# Shaping a nanobody against a Cytophagales carrier domain

An aspartate in a loop of the target meets the starting nanobody through a salt bridge and through hydrogen bonds to both side chain and backbone. Beside its acidic loop lies a helical surface of leucines and isoleucines, edged by more acids. The target is a carrier domain-containing protein from Cytophagales.

Target sequence: MITHKTNSLRQNIAQLIQQQKGIRTSRILTQSFEQLGFDLVDLIDIILAVEHKFEVTIPDEVPLNSVDDFVSFIKGEGAAAPLAVH

Starting nanobody: QVQLQESGGGLEQPGGSLRLSCATSGVSFNAPRMGWYRQAPGKQRELVATFDRYGRIKYADFVEGRFTISRDNAKNTVYLQMNGLRPEDTAVYYCHARSLSSETFRLVSYWGQGTQVTVSS

In silico complex, binder last:
């Protein structure tokens, strides 16, 4: 039922967002970024932090409304294709 | 409306120098990432140099310290100083900006039309 890789990745991203924004990980794991009150600058900072930590480049038009959207992108990048120059 | 306009390309000899400019409008210099890409005929567009809103700079390995990216916020201009030019640097050079759409909250790329750099032996 629970995948350890997905859960660990999800927790890591939530902790990264907590470090950026000071919001408890329990809220980050259960609410959308809109529900958390994040503005455009908040999202930019989170995107850059995620790209830096995971050494990825998020392509255009990827939905980024929650922690789970970041998880889905990173899992798909690792599962679907090798990390290429972006 | 976002606009990126490159200039400064041209014909140069190996070992020579060029400075590319990218005049920007409609994009904040706090945009997540801006930089330079290039595309030679028959090849894929590739990163040359980029900086993010925190000032972190990345160069492609082939740059080998020969190029320097910089910006002038007062002029809304991004530069690429190209020294030690080689024939393999021949390509169209594109200015690039990434921004987060306020409507969709998704990343969007903007490109200039490109400026040709030709290095003849």
């Amino acid at each position: 039922m629970i995948t350890h890789k997905t859960n660990s990745l999800r927790q890591n991203i939530a902790q990264l967002i907590q470090q950026q924004k000071g919001i408890r990980t329990s809220r980050i794991l259960t609410q959308s970024f809109e529900q958390l009150g994040f503005d455009l600058v908040d999202l930019i900072d989170i995107i850059l932090a995620v790209e830096h930590k995971f050494e990825v480049t998020i392509p255009d038009e990827v939905p980024l409304n929650s922690v789970d959207d970041f998880v889905s992108f990173i899992k798909g990048e690792g599962a679907a294709a090798p990390l290429a120059v972006h | 409306q976002v606009q990126l306009q490159e200039s400064g390309g041209g014909l140069e000899q190996p070992g020579g120098s060029l400075r590319l400019s990218c005049a920007t409008s409609g994009v904040s210099f706090n945009a997540p990432r801006m930089g330079w890409y290039r595309q030679a005929p028959g090849k894929q567009r590739e990163l040359v140099a980029t900086f993010d809103r925190y000032g972190r700079i990345k160069y492609a390995d082939f740059v080998e310290g020969r190029f320097t990216i910089s910006r002038d916020n007062a002029k809304n201009t991004v530069y690429l100083q190209m020294n030690g030019l080689r024939p393999e640097d021949t390509a169209v050079y594109y200015c690039h900006a990434r921004s987060l759409s306020s409507e969709t909250f998704r990343l969007v790329s903007y490109w200039g039309q490109g400026t040709q750099v030709t290095v003849s032996s």

Every structure and every verdict on binding here comes from computation, not measurement.

The nanobody's CDR1 and CDR2 loops meet target D45, L48, E51 and H52. Its CDR3 covers the hydrophobic patch of target L40, L43, I44 and I47, then follows the loop carrying that aspartate, D60. Each mutant is compared with the working design, the best so far, which is initially the starting nanobody. All mutations are in the binder.

## Y54Q and L107F

The mutations are Y to Q at position 54 and L to F at position 107. Y54 hydrogen-bonds to target D45 and rests on L48, while L107 contacts target I47 and I58 and pairs backbones with E61.

The mutant is predicted to weaken binding and is dropped. It has no reliable placement on the target, so contacts cannot explain the loss.

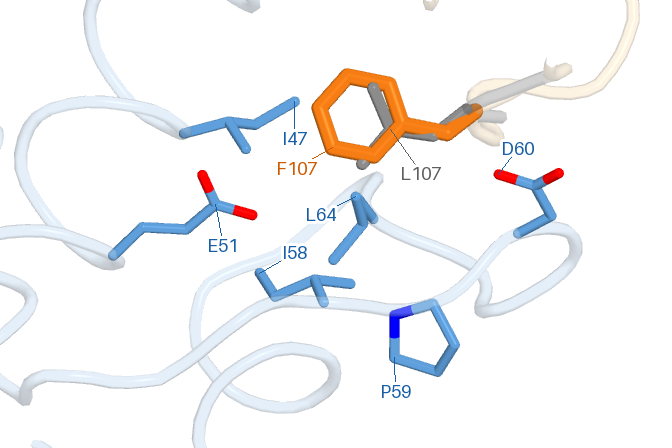
L to F at position 107 near target I47, I58 and L64, with the old side chain gray, the new one orange and target residues blue. Dashes in these pictures mark polar contacts in a single prediction; the discussion ignores those that don't recur across predictions.

## P32W and R98V

Here P to W at position 32 accompanies R to V at position 98. P32 has no steady contact, but R98 forms salt bridges with target E51 and D60 and bonds to the I58 backbone.

Binding is predicted to weaken greatly, and the starting design stays. The modelled pose is uncertain, though valine's inability to make those polar bonds is a plausible cause.

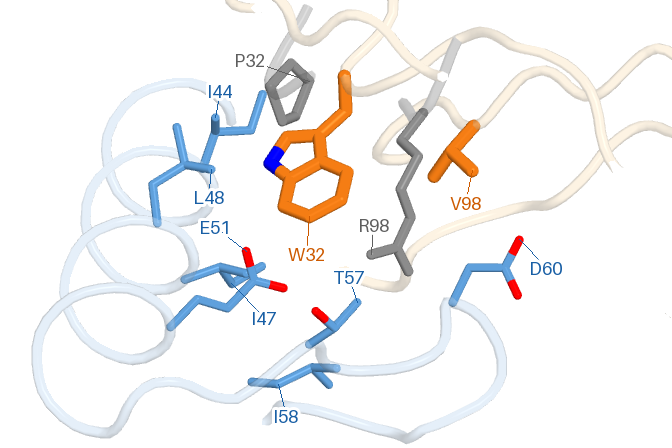
Mutations at positions 32 (P to W) and 98 (R to V), with target L48, E51 and D60.

## R98K and F105Y

This mutant has R to K at position 98 and F to Y at position 105. R98 engages target E51, I58 and D60, and F105 lies against target L40 and L43.

The pair is predicted to strengthen binding greatly, and this becomes the working design. K98 keeps the bonds to target I58 and D60 but lets go of E51. Y105 contacts target L43 and N65 and pairs backbones with L64. Binder L107 also reaches target L64, while binder R56 stops packing against target H52. A closer fit along the target loop may explain the gain, though neither mutation is tested alone.

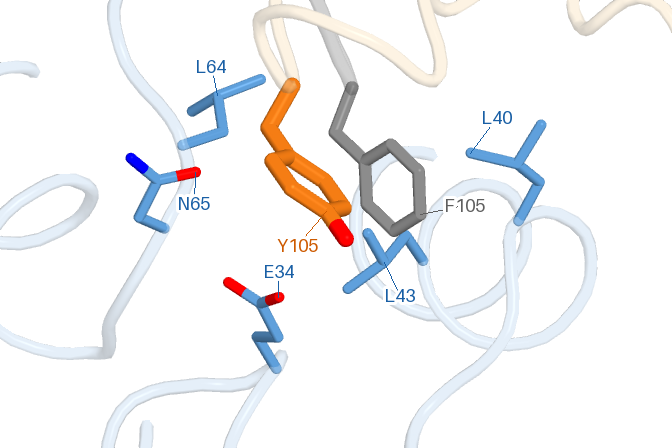
F to Y at position 105, with target L40, L43, L64 and N65.

## R33Q and L100F

Next come R to Q at position 33 and L to F at position 100. R33 forms a salt bridge with target E51, and L100 covers target L40, L43, I44 and I47.

Together they are predicted to weaken binding, so neither is kept. Q33 has no steady partner, F100 trades target I44 for L64, and binder K98 loses its bridge to target D60. The lost charge pairing is a likely cost.

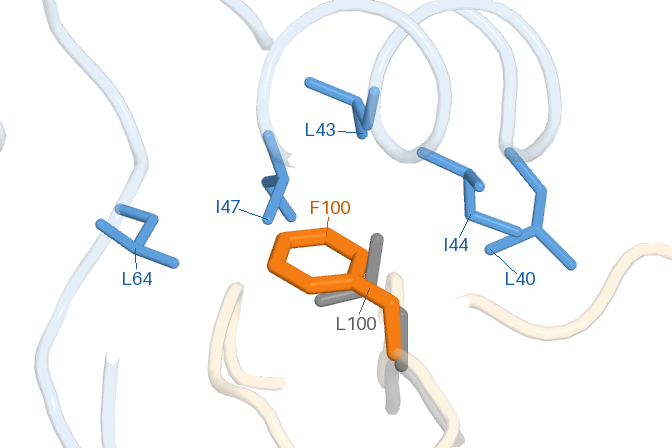
L to F at position 100, among target L40, L43, I44, I47 and L64.

## Y54E and Y105K

Both tyrosines become charged: Y to E at position 54 and Y to K at position 105. Y54 touches target D45 and L48, and Y105 touches target L43, L64 and N65.

The mutant is predicted to weaken binding sharply and is discarded. E54 makes no steady contact, perhaps repelled by target D45. K105 keeps only target L43, and binder L107 loses target L64. Binder P32 gains target L48, apparently too little to compensate.

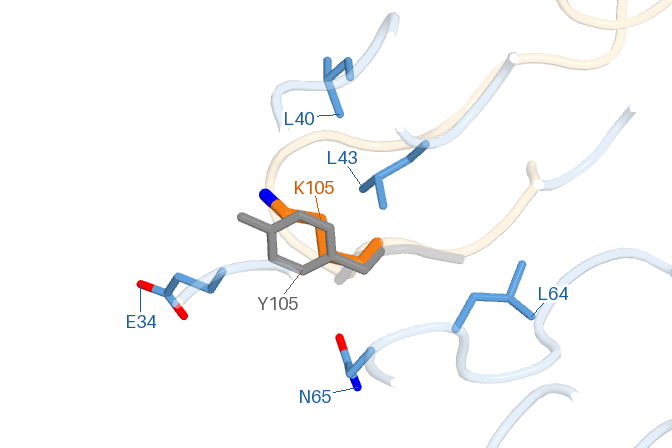
Y to K at position 105, with target L43, L64 and N65.

## R106Q and S109K

Consider R to Q at position 106 with S to K at position 109. R106 lies along target E61 and P63 and bonds to the E61 backbone. S109 hydrogen-bonds to target D60 through both side chain and backbone.

Predicted binding is much weaker, and the working design stands. No dependable pose emerges, but lysine may be too long to replace serine's close bond.

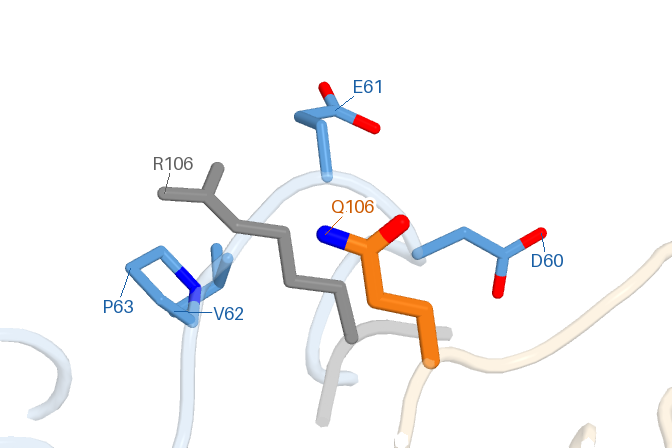
R to Q at position 106, beside target D60 to P63.

## Y54D and K98R

Y to D at position 54 comes with a reversion, K to R at position 98. Y54 meets target D45 and L48, while K98 holds target I58 and D60.

These mutations are predicted to weaken binding greatly and are dropped. R98 regains the bridge to target E51, but D54 only grazes target L48. As with glutamate, an acid near target D45 probably fits poorly, although the reversion may contribute.

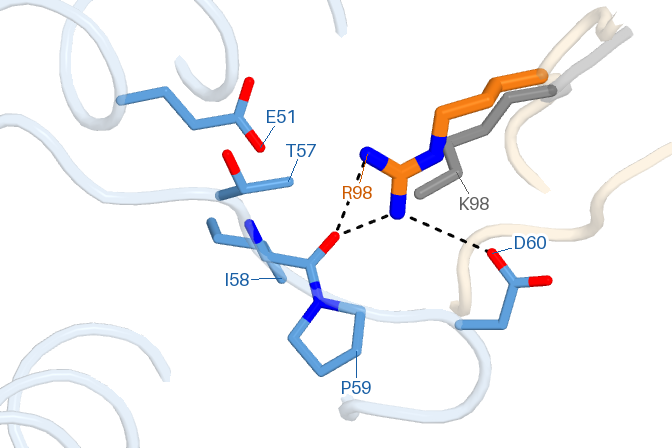
K to R at position 98, with target E51, I58 and D60.

## P32L and L107W

The mutations are P to L at position 32 and L to W at position 107. In the working design, P32 touches target I44, and L107 sits among target I47, I58 and L64.

A large weakening of binding is predicted, so neither carries forward. The binder's placement is unresolved, and tryptophan may simply be too bulky for leucine's space.

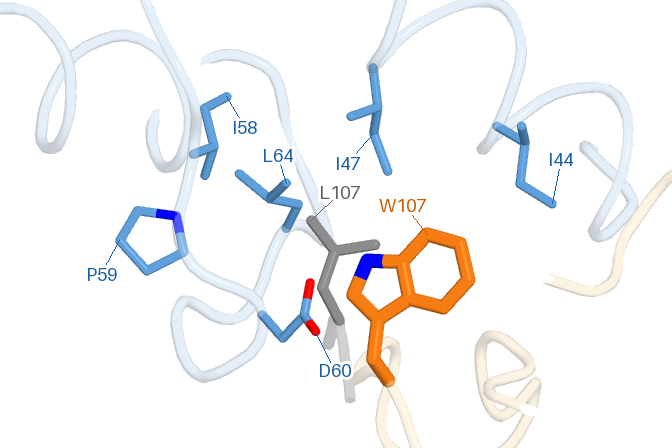
L to W at position 107, near target I47, I58 and L64.

## R53F and K98R

R to F at position 53 joins K to R at position 98. R53 bridges to target D45 and lies across I44 and L48, and K98 bonds to target I58 and D60.

This mutant is predicted to weaken binding and is set aside. F53 contacts target V41 and I44, binder Y54 gains packing against target D45, and R98 keeps target I58 but bridges to E51 instead of D60. The new contacts probably do not repay the lost salt bridges.

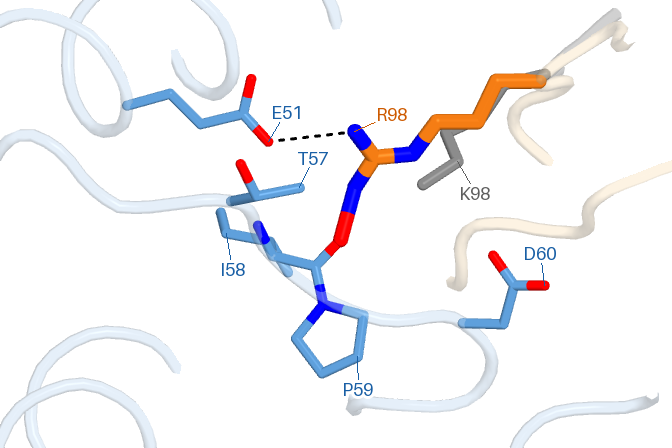
K to R at position 98, with target E51 and T57 to D60.

## S101L and L107K

Here the mutations are S to L at position 101 and L to K at position 107. S101 only brushes target L40, whereas L107 nestles against target I47, I58 and L64.

Binding is predicted to weaken severely, leaving the working design unchanged. Without a trustworthy pose, one can only suspect the cost of burying a charge among hydrophobic side chains.

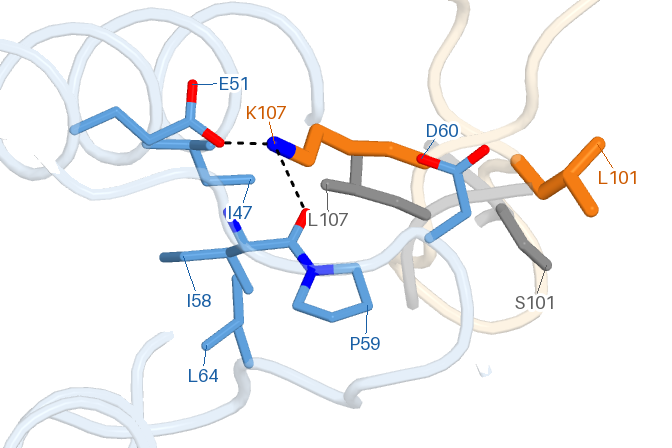
Mutations at positions 107 (L to K) and 101 (S to L), with target I47, I58 and L64.

## P32L and Y54H

P to L at position 32 now accompanies Y to H at position 54. P32 touches target I44, and Y54 engages target D45 and L48.

The mutant is predicted to strengthen binding and becomes the working design. L32 spreads across target I44, I47 and L48, while H54 preserves tyrosine's hydrogen bond and packing. Fuller coverage of the helix is the likely benefit. This also suggests that W107 is the liability in the earlier mutant containing L32.

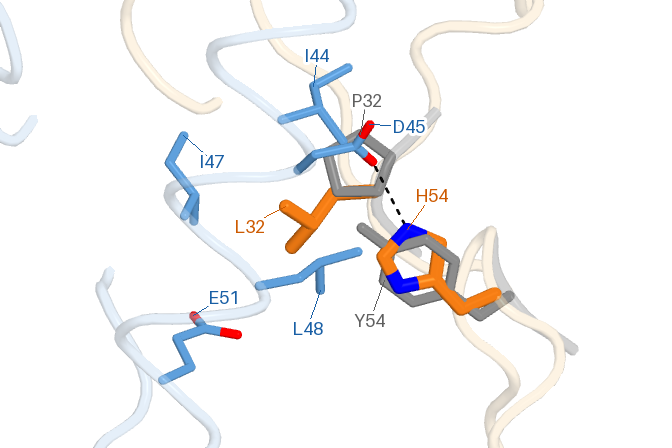
Mutations at positions 32 (P to L) and 54 (Y to H), with target I44, D45, I47 and L48.

## N30Y and R106E

Take N to Y at position 30 with R to E at position 106. N30 skims target L40 and I44, and R106 holds target E61 and P63.

The pair is predicted to weaken binding greatly and is discarded. The model settles on no clear pose, but a negative charge beside target D60 and E61 would plausibly be repelled.

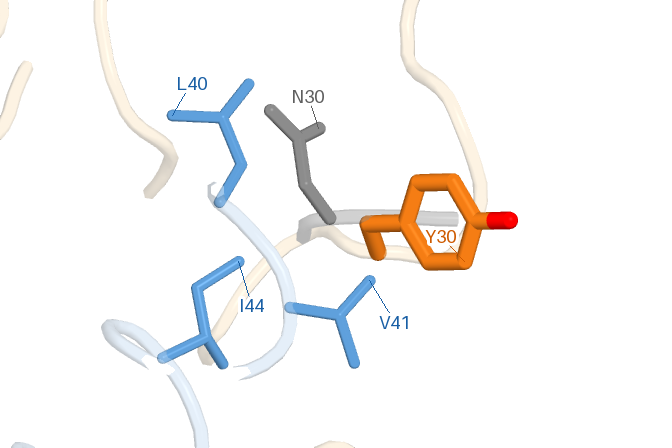
N to Y at position 30, overlaid on the earlier design's pose, near target L40, V41 and I44.

## L100H and R106Y

This mutant carries L to H at position 100 and R to Y at position 106. L100 covers the target's hydrophobic patch, and R106 lies along target E61 and P63.

Predicted binding falls steeply, and both mutations are dropped. H100 retains target L40 and I44 but loses L43 and I47. Y106 merely rests on target E61, and binder R53 loses target L48. Thinner packing on both helix and loop probably contributes.

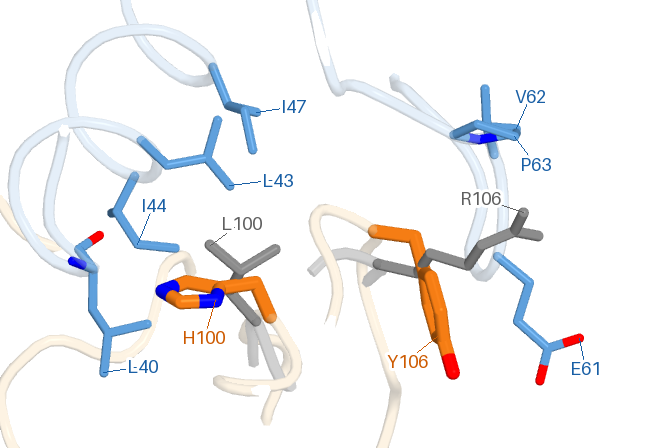
Mutations at positions 100 (L to H) and 106 (R to Y), with target L43, I47, E61 and P63.

## K98Y and L107K

K to Y at position 98 is paired with L to K at position 107. K98 bonds to target I58 and D60, and L107 contacts target I47, I58 and E61.

The combination is predicted to weaken binding greatly and is not kept. Its pose is unreliable, but either removing a salt bridge or charging a hydrophobic contact could be responsible.

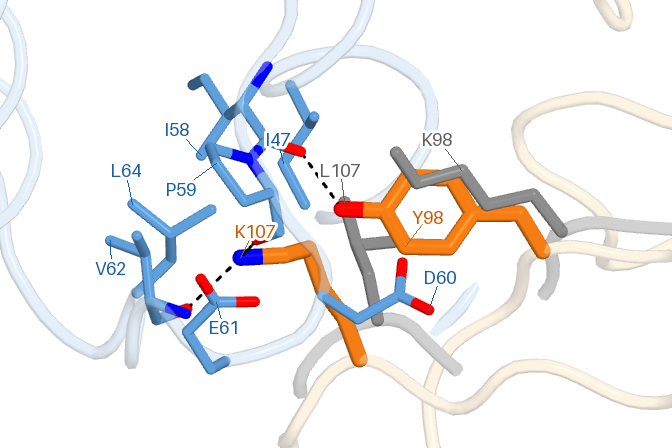
Mutations at positions 107 (L to K) and 98 (K to Y), with target I47, I58 and D60.

## H54R and R106H

Next are H to R at position 54 and R to H at position 106. H54 meets target D45 and L48, and R106 meets target E61 and P63.

Binding is predicted to stay about the same, so the working design remains. R54 keeps target L48 without the D45 hydrogen bond, and H106 touches and hydrogen-bonds to target E61. Both positions seem to tolerate some exchange of hydrogen-bond donors, unless opposing effects cancel.

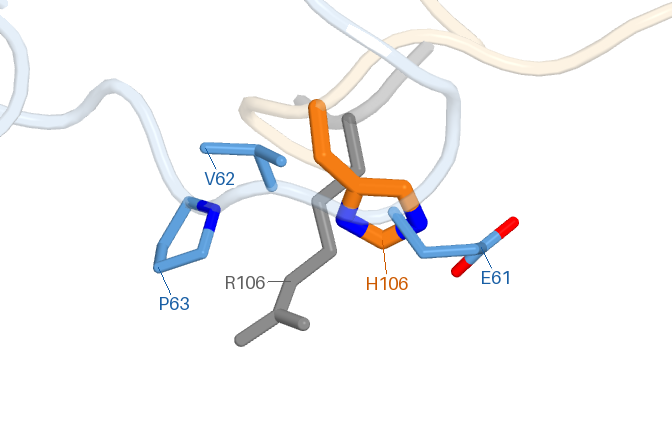
R to H at position 106, beside target E61, V62 and P63.

## L32W and R53S

The mutations are L to W at position 32 and R to S at position 53. L32 covers target I44, I47 and L48, while R53 contacts target I44 and L48 and bridges to D45.

They are predicted to weaken binding sharply and are dropped. W32 finds no steady contact, S53 hardly reaches the helix, and binder L100 loses target I44. Tryptophan is probably too large here, and serine too short.

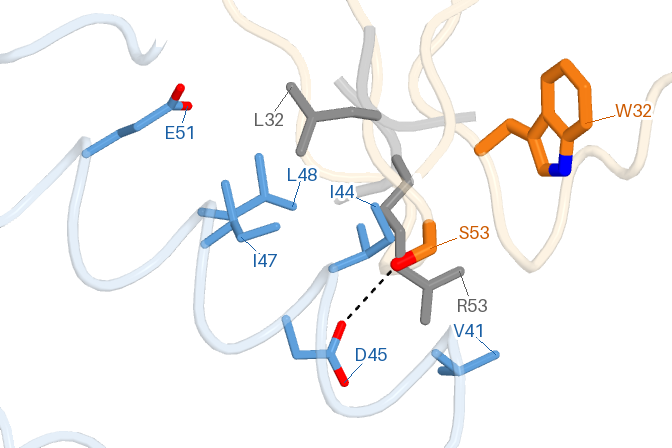
Mutations at positions 53 (R to S) and 32 (L to W), with target I44, D45 and L48.

## R33N and L107V

Here R to N at position 33 comes with L to V at position 107. R33 pairs with target E51, and L107 lies against target I47 and I58.

Much weaker binding is predicted, and the working design stands. N33 has no steady partner. V107 keeps the backbone bond to target E61 but shifts onto P59 and D60, and binder K98 switches its bridge from target D60 to E51. Lost charge pairing and valine's shorter reach may both matter.

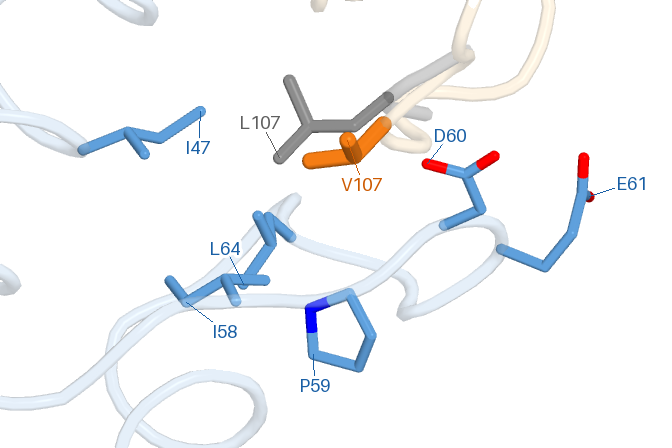
L to V at position 107, with target I47 and I58 to E61.

## N30F and S102V

This mutant has N to F at position 30 and S to V at position 102. Both original residues only graze target L40, and N30 also brushes target I44.

It is predicted to strengthen binding, and both mutations are kept. F30 settles on target L40 and V41, and V102 also meets L40. Covering this hydrophobic end of the helix apparently outweighs the packing lost by binder R53 on target I44 and L48, and by binder L100 on target I44.

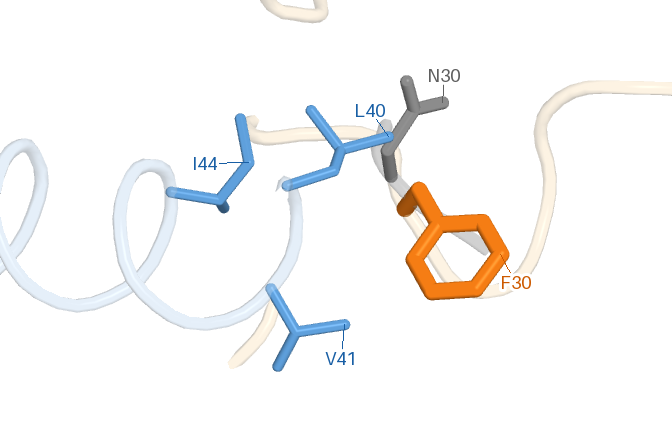
N to F at position 30, with target L40, V41 and I44.

## The resulting design

The best design overall carries F30, L32, H54, K98, V102 and Y105. It is predicted to bind far more strongly than the start, with a confidently modelled interface.

Final sequence: QVQLQESGGGLEQPGGSLRLSCATSGVSFFALRMGWYRQAPGKQRELVATFDRHGRIKYADFVEGRFTISRDNAKNTVYLQMNGLRPEDTAVYYCHAKSLSVETYRLVSYWGQGTQVTVSS

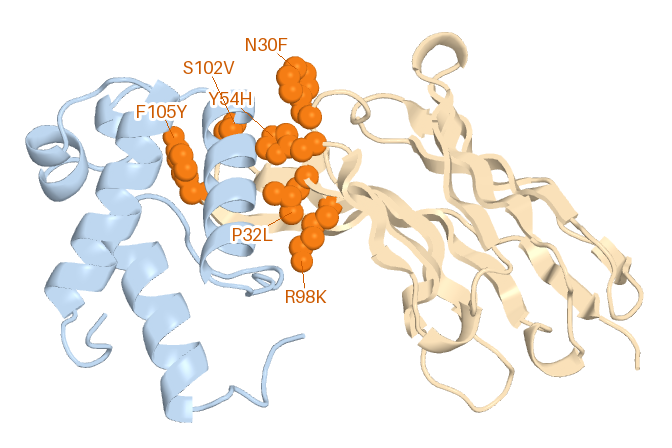
The final complex, with the target pale blue, the binder pale orange and the changed side chains as orange spheres.

## What this target wants

Because the mutations come in pairs, preferences at single positions are inferences. Over the target's hydrophobic helix, the predictions favor nonpolar side chains of fitting size: binder F30, L32, L100 and V102. Along the target loop they favor binder Y105 and L107, which combine packing with backbone hydrogen bonds.

Around this core, the predictions favor positive charges and hydrogen-bond donors. Binder R33 faces target E51, binder R53 and H54 face target D45, binder K98 and S109 face target D60, and binder R106 faces target E61.

They disfavor acids at binder positions 54 and 106, tryptophan at 32, and removal of the positive charge at 33, 53 or 98. Leucine is best left at 107, since every mutant that replaces it, whether with a larger, smaller or charged residue, is predicted to weaken binding.